# Designing an antibody against CheY from Rhodospirillum rubrum

The target is the response regulator receiver domain protein CheY: MTDTVNDQQSDLVLIVGENPITREVLSRWLSADGWMVIATDSGPKALTQAAERRPGVMLVDLDQPEAEGDETFARLRQIPAYAPRLLALLSHAPPARRQALRQVGVLGVFVKPIDLKSVSAFLGAPDGQESCR

The starting antibody Fv, numbered sequentially along each chain: VH: EVQLVESGGGLVQPGGSLRLSCAASGFDVDLYNIHWVRKAPGKGLEWVARIDLYEDTIRYADSVKGRFTISADTSKNTAYLQMNSLRAEDTAVYYCSRSTRRYIHTLDYWGQGTLVTVSS VL: DIQMTQSPSSLSASVGDRVTITCRASQDISSTLAWYQEKPGKAPKLLIYSASKLQSGVPSRFSGSRSGTDFTLTISSLQPEDFATYYCQQAYSYPGTFGQGTKVEIK

Computed backbone of the complex, before any changes:
Amino acid sequence: MTDTVNDQQSDLVLIVGENPITREVLSRWLSADGWMVIATDSGPKALTQAAERRPGVMLVDLDQPEAEGDETFARLRQIPAYAPRLLALLSHAPPARRQALRQVGVLGVFVKPIDLKSVSAFLGAPDGQESCR
Amino acid sequence: EVQLVESGGGLVQPGGSLRLSCAASGFDVDLYNIHWVRKAPGKGLEWVARIDLYEDTIRYADSVKGRFTISADTSKNTAYLQMNSLRAEDTAVYYCSRSTRRYIHTLDYWGQGTLVTVSS
Amino acid sequence: DIQMTQSPSSLSASVGDRVTITCRASQDISSTLAWYQEKPGKAPKLLIYSASKLQSGVPSRFSGSRSGTDFTLTISSLQPEDFATYYCQQAYSYPGTFGQGTKVEIK
């Protein structure tokens, strides 16, 4: 059963990654798409932001050992009544890695180089999207 | 910090032309929609034109079609409004503003405006 | 075109008052409505988008709500910097039309 997450900020994306170019590119793209975006360079800072801001989406750059990624995701699950949409970004995603990420609740895996349009398509429209007609 | 700064307004005779500029900083214009909105003396806000630099589309209000041309130079991060065949009813403060790809009509940041006066 | 009817046209209020401005759309526009603040000599500023979502950097005393085609902007405790003209705008379709504005004046 899925817990109720009514106090999450559904339009807020938290980007987590050490590479400042990756953070900047994703932040600029998603902001122009209509998302509210915050970014941080470490797992501990990300956990603090998740607890305080409760972003509806987290996009985590996981070009790190699998154990570090798993620990961050495991600790996110310990935040009370919080179930963000988790997305992972990494250079290599063989089937075993994808399965491990799925088991910890990652909904989408994106392989570098990043297809920014695919990230937007996966996330879908923010609430209240306006018609171009 | 997101900023939009309009320039190029002034006094012009009916039938004349002006070119307005909208210099943007803190964001890339080629990822957003840029709009022109005007406020005539004693009147409310009126949307004028939009350029969607991501989808490469342009729209105009009926009142300005054929006379005004919106454009952009992404290398200068600047949008333009070329106004030709100006009429007295075009007298207004002209604002540039932007919108995101998903909130196309919602104008999240505006410039301070530039005054265009069309008078003989 | 979608008509946006704002009321009142003006109001007088004191610092600390609760202020309510309404806007009615001539047809269903879902929640695609924005509220703007305009002060003399300054750029208009987005306050609320999607009827009820607060723009980043806007004080929490501003809120928006929807009931059908009726939309409300509320300022819970009016501050000196809130004396301005407020506009609604339908963001449903081209051309995005504005209400005629509501001037909030010091009493």

Every structure and effect here comes from a prediction model, and nothing was measured.

## The light chain and the target's tail

Light-chain K53 forms a salt bridge with target D11, while light-chain Y92 and heavy-chain T106 only graze the C-terminal tail. Is predicted binding lower or higher after heavy-chain T106V and light-chain K53L+Y92L?

Lower. Leucine cannot keep the salt bridge, a plausible cause, and two heavy-chain contacts with target A32 also disappear. The starting design remains the parent.

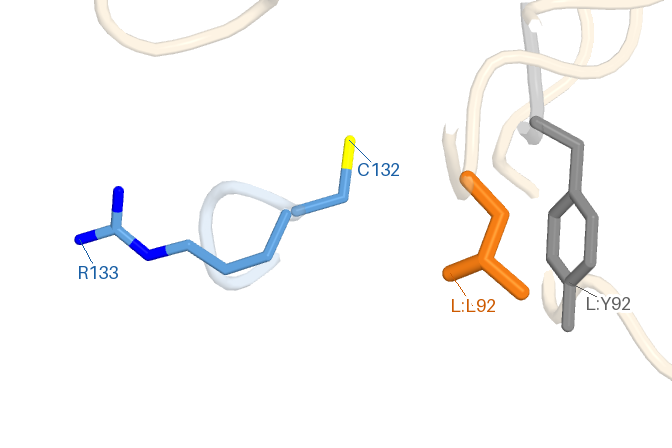
Light-chain Y92L near target C132 and R133, with the old side chain gray, the new one orange and target residues blue. Only one of the repeated predictions is pictured each time, with dashes for its possible hydrogen bonds; some don't hold up in repeat predictions, and the text doesn't count them.

Heavy-chain I104 packs against target C132 and hydrogen-bonds through its backbone to E130; light-chain Y92 and S93 brush the tail. Is the mutant with heavy-chain I104S and light-chain Y92F+S93T worth pursuing?

Not for binding, which is predicted to stay about the same, so the parent is kept. S104 retains the backbone bond, and both it and F92 bond to the backbone of target S131, perhaps offsetting the lost packing.

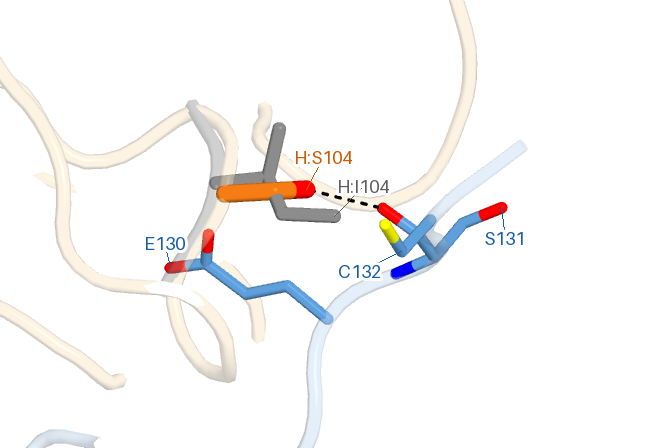
Heavy-chain I104S beside target E130, S131 and C132.

## CDR-H3 between helix and tail

Heavy-chain R102 touches target D33 and P126, heavy-chain Y103 rests on G34 and P126, and light-chain Y92 skims S131. How would heavy-chain R102H+Y103R and light-chain Y92S change the interaction?

They are predicted to strengthen it, and this mutant becomes the parent. H102 makes backbone bonds to both D33 and E130. R103 forms a salt bridge with D11 and hydrogen-bonds to the backbones of G34 and D127. A long, positive side chain seems to suit this acidic neighborhood, though the three mutations share the credit.

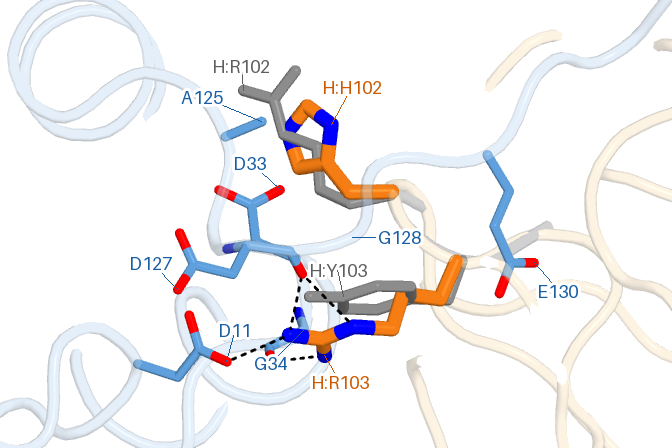
Heavy-chain R102H+Y103R among target D11, D33, G34, A125, D127, G128 and E130.

Heavy-chain D28 pairs with target R28, heavy-chain T100 sits against A32 and G34, and light-chain Y94 holds R133. Does a mutant with heavy-chain D28T+T100L and light-chain Y94P gain or lose affinity?

It loses a great deal of predicted affinity. The binder shifts, the R28 salt bridge goes, and heavy-chain H102 loses both backbone bonds. New salt bridges to target K117 and R133 apparently cannot compensate.

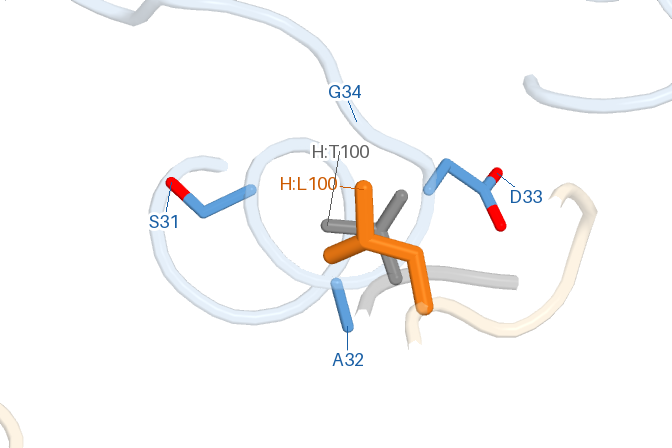
Heavy-chain T100L beside target S31 through G34.

In the parent, heavy-chain T100 meets target A32 and G34, while light-chain S50 and S93 hardly reach the tail. What would you anticipate from heavy-chain T100N and light-chain S50Q+S93I?

A decline in predicted binding. N100 touches the same residues, but heavy-chain H102 again loses its backbone bonds. Since this also accompanies leucine at 100, threonine may help shape the loop.

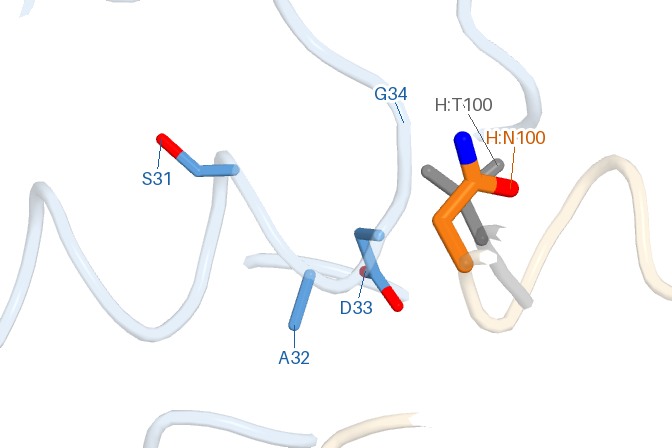
Heavy-chain T100N beside target S31 through G34.

Heavy-chain R101 grips target W29, A32 and D33, including a salt bridge to D33. Nearby, T100 contacts A32 and G34, and I104 contacts E130 and C132. If you introduce heavy-chain T100L+R101G+I104L, does binding go down?

Yes, the prediction drops sharply, and no reliable complex emerges. Glycine has nothing to replace the arginine's charge and packing, a likely contributor.

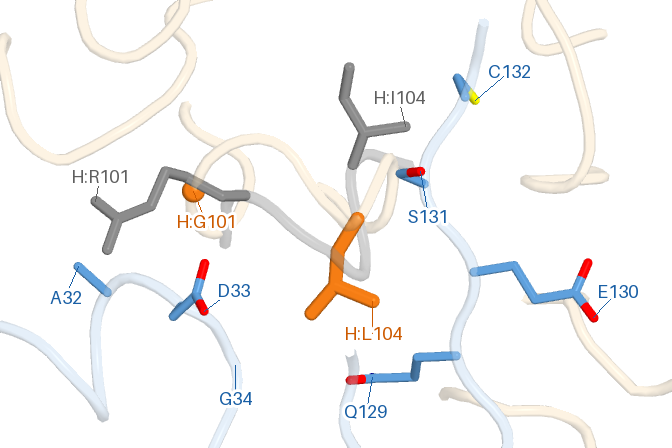
Heavy-chain R101G+I104L with target A32 through G34 and Q129 through C132.

Heavy-chain N33 has no stable contact and light-chain S92 only brushes target S131, whereas heavy-chain R101 holds the end of the helix. Is predicted binding lower or higher after heavy-chain N33L+R101Y and light-chain S92Y?

Much lower, and the model cannot place the binder with confidence. Tyrosine offers bulk but no charge for target D33, suggesting that size alone is insufficient.

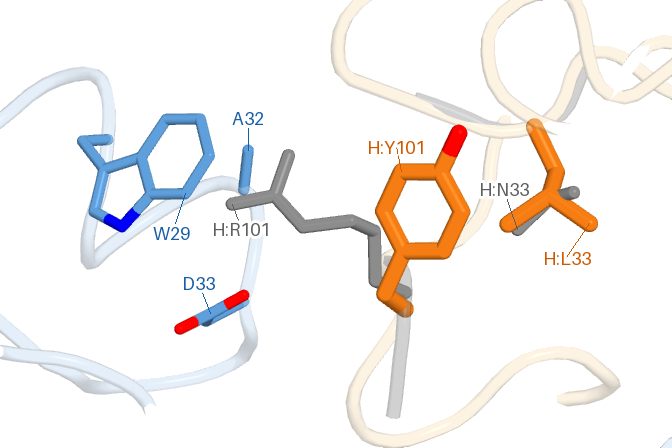
Heavy-chain R101Y+N33L laid onto the parent's pose, near target W29, A32 and D33.

Heavy-chain D52 makes no lasting contact, R101 pairs with target D33, and H102 links D33 to E130. Is the heavy-chain D52S+R101T+H102R mutant worth pursuing?

No, it is predicted to bind far worse. T101 still hydrogen-bonds to A32 and D33 but loses the salt bridge and all contact with W29. R102 reaches D11 but lacks the two backbone bonds. A positive charge one position along seems a poor substitute for R101.

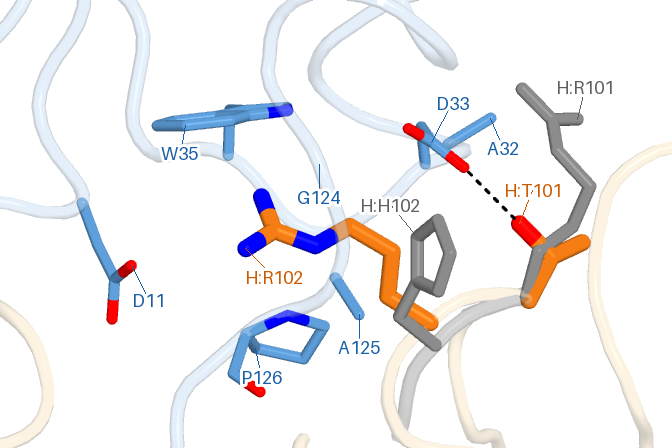
Heavy-chain H102R+R101T with target D11, A32, D33, W35 and G124 through P126.

Heavy-chain H102 lies against target D33, A125 and P126, heavy-chain H105 contacts E130 and S131, and light-chain S93 grazes R133. How would heavy-chain H102N+H105M and light-chain S93E change the interaction?

The model expects them to strengthen it, making this the new parent. N102 hydrogen-bonds to Q129 and the backbones of D33 and E130, so a compact amide may be well suited to tying helix to tail. M105 keeps only a backbone bond to E130, E93 scarcely touches the target, and light-chain Y49 gains a bond to D11. No mutation can be credited alone.

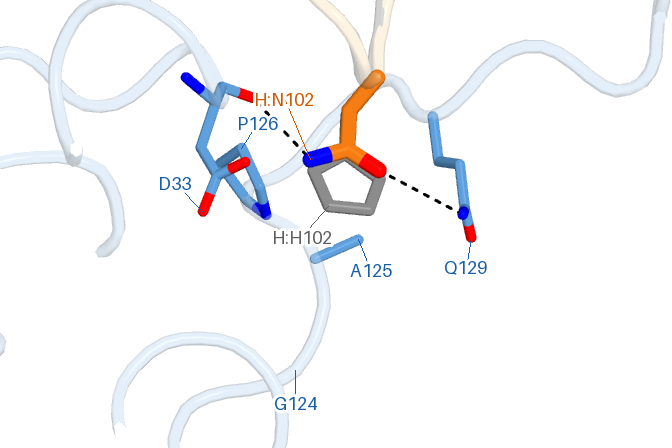
Heavy-chain H102N with target D33, G124, A125, P126 and Q129.

Heavy-chain R103 bonds to the backbones of target G34 and D127, light-chain T32 leans on E130, and light-chain framework residue Y49 bonds to D11. With heavy-chain R103N and light-chain T32S+Y49T, is affinity gained or lost?

Predicted affinity falls steeply. N103 only packs against Q129 and T49 loses contact, probably because both are too short. Heavy-chain I104 also lets go of the tail, and new bonds, including one from S32 to E130, do not rescue the mutant.

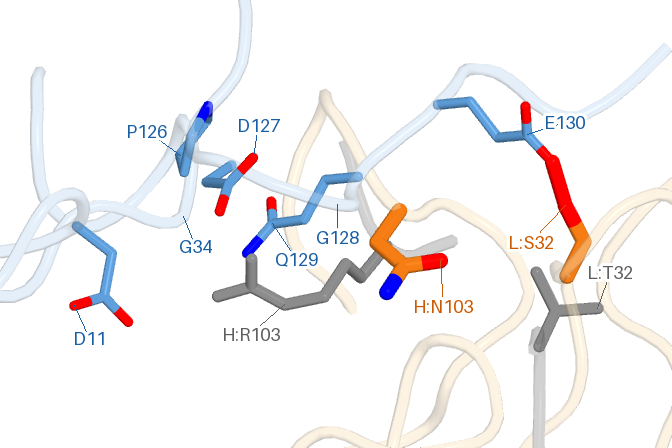
Heavy-chain R103N and light-chain T32S with target D11, G34 and P126 through E130.

## The heavy-chain loops and their light-chain neighbors

Heavy-chain G26 has no steady contact, D28 pairs with target R28, and N102 joins D33 to the tail. What would you anticipate from heavy-chain G26T+D28S+N102D?

A large predicted decline, with no trustworthy pose. Serine cannot form the salt bridge, and aspartate at 102 would bring negative charge near target D33 and E130. Either could be responsible.

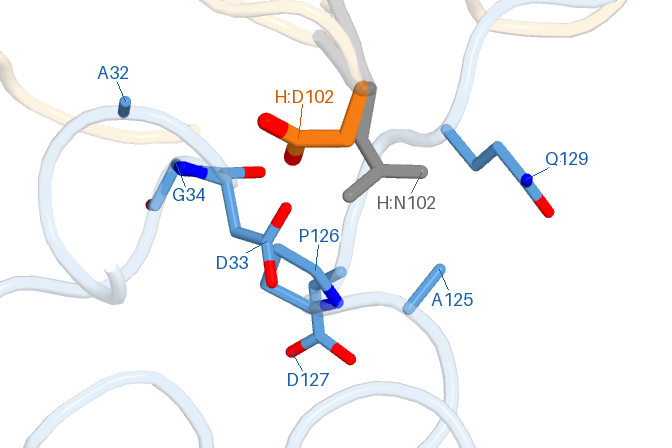
Heavy-chain N102D laid onto the parent's pose, near target A32 through G34, A125 through D127 and Q129.

Heavy-chain N102 bonds to target D33, Q129 and E130, heavy-chain I104 covers C132, and light-chain S92 skims the tail. If you introduce heavy-chain N102R+I104G and light-chain S92Y, does binding go down?

Yes, it is predicted to drop. R102 gains a salt bridge with D33 but loses the hydrogen bonds to Q129 and the D33 backbone, while G104 gives up the C132 packing. Placement may matter more than charge at 102.

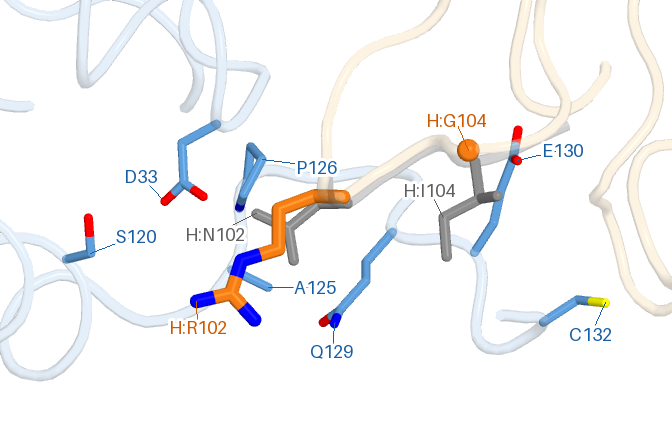
Heavy-chain N102R+I104G with target D33, S120, A125, P126, Q129, E130 and C132.

Heavy-chain R101 holds the target's helix, R103 spans G34 and the tail, and I104 meets E130 and C132. Is predicted binding lower or higher after heavy-chain R101N+R103Y+I104R?

Far lower, and the pose becomes uncertain. The starting design accommodates Y103, which casts suspicion on the loss of R101, though the effects cannot be separated.

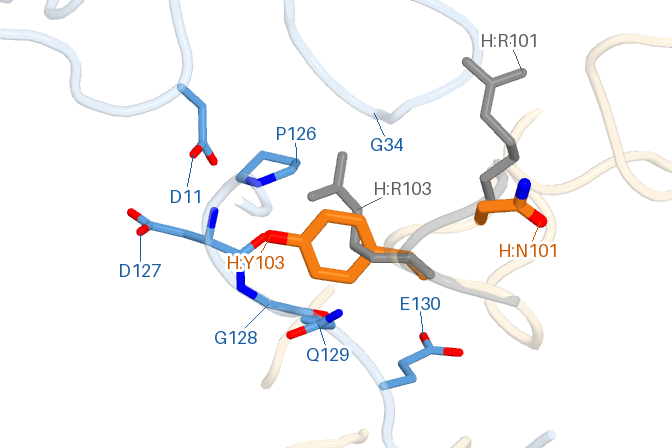
Heavy-chain R101N+R103Y laid onto the parent's pose, near target D11, G34 and P126 through E130.

Heavy-chain F27 grazes target R28, heavy-chain L31 packs against W29, and light-chain K53 now pairs with D127. Is the mutant with heavy-chain F27Q+L31I and light-chain K53Q worth pursuing?

No, its modelled binding is much weaker. I31 and Q53 both lose contact, and heavy-chain Y32 and Y54 lose hydrogen bonds. Isoleucine's different branching may fit W29 poorly, and glutamine lacks the charge to pair with D127.

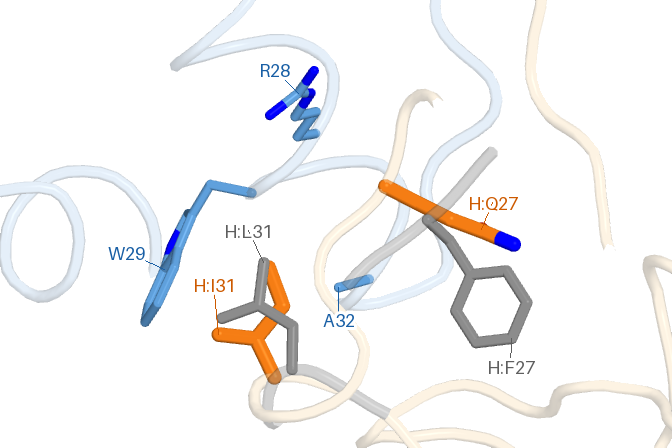
Heavy-chain L31I+F27Q near target R28, W29 and A32.

Heavy-chain R103 bonds to target G34 and D127, light-chain S50 brushes G128, and light-chain A91 tucks against E130. How would heavy-chain R103Q and light-chain S50N+A91H change the interaction?

They are predicted to weaken it greatly. Q103 contacts Q129 and E130 instead, H91 leaves E130, and N50 gains a bond to the G128 backbone. Like asparagine, glutamine at 103 seems unable to span the gap between G34 and the tail.

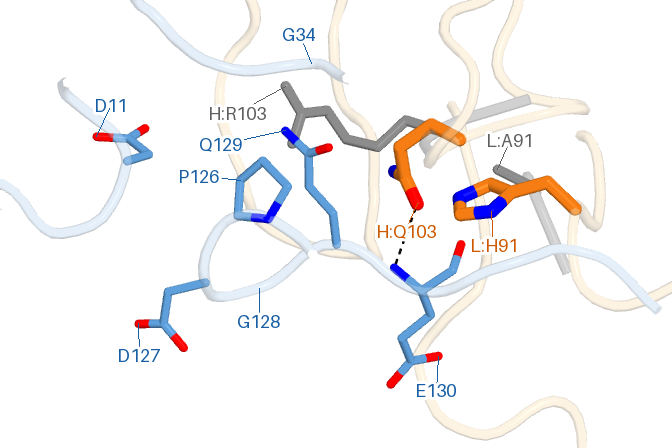
Heavy-chain R103Q and light-chain A91H with target D11, G34 and P126 through E130.

## The whole interface

The best design carries heavy-chain R102N+Y103R+H105M and light-chain Y92S+S93E, and is predicted to bind better than the start, in a confidently modelled pose: VH: EVQLVESGGGLVQPGGSLRLSCAASGFDVDLYNIHWVRKAPGKGLEWVARIDLYEDTIRYADSVKGRFTISADTSKNTAYLQMNSLRAEDTAVYYCSRSTRNRIMTLDYWGQGTLVTVSS VL: DIQMTQSPSSLSASVGDRVTITCRASQDISSTLAWYQEKPGKAPKLLIYSASKLQSGVPSRFSGSRSGTDFTLTISSLQPEDFATYYCQQASEYPGTFGQGTKVEIK

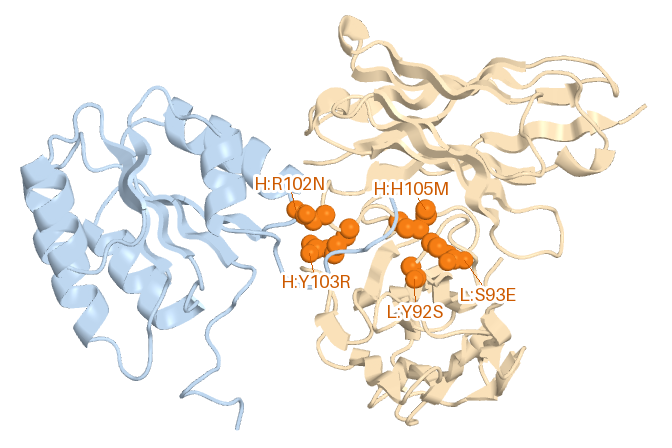
The final complex, with the target pale blue, the binder pale orange and side chains that differ from the start as orange spheres.

The predictions favor a CDR-H3 that joins the target's W29–D33 helix to its acidic tail, although every mutant combines mutations and so each preference is an inference. In the heavy chain, that means threonine at 100, arginine at 101 for W29 and D33, a neutral hydrogen-bonding residue such as asparagine at 102, and arginine at 103 to reach G34 and D127. Positions 104 to 106 hold target E130 largely through their backbone, and 104 and 105 appear to tolerate some change.

Around this core, the model favors acidic heavy-chain D28 opposite target R28, hydrophobic heavy-chain L31 against W29, light-chain Y49 reaching D11, and positive light-chain K53 near D127. It argues against replacing either CDR-H3 arginine, putting a charge at heavy-chain 102, swapping heavy-chain T100 for a larger residue, or removing the flanking salt bridges.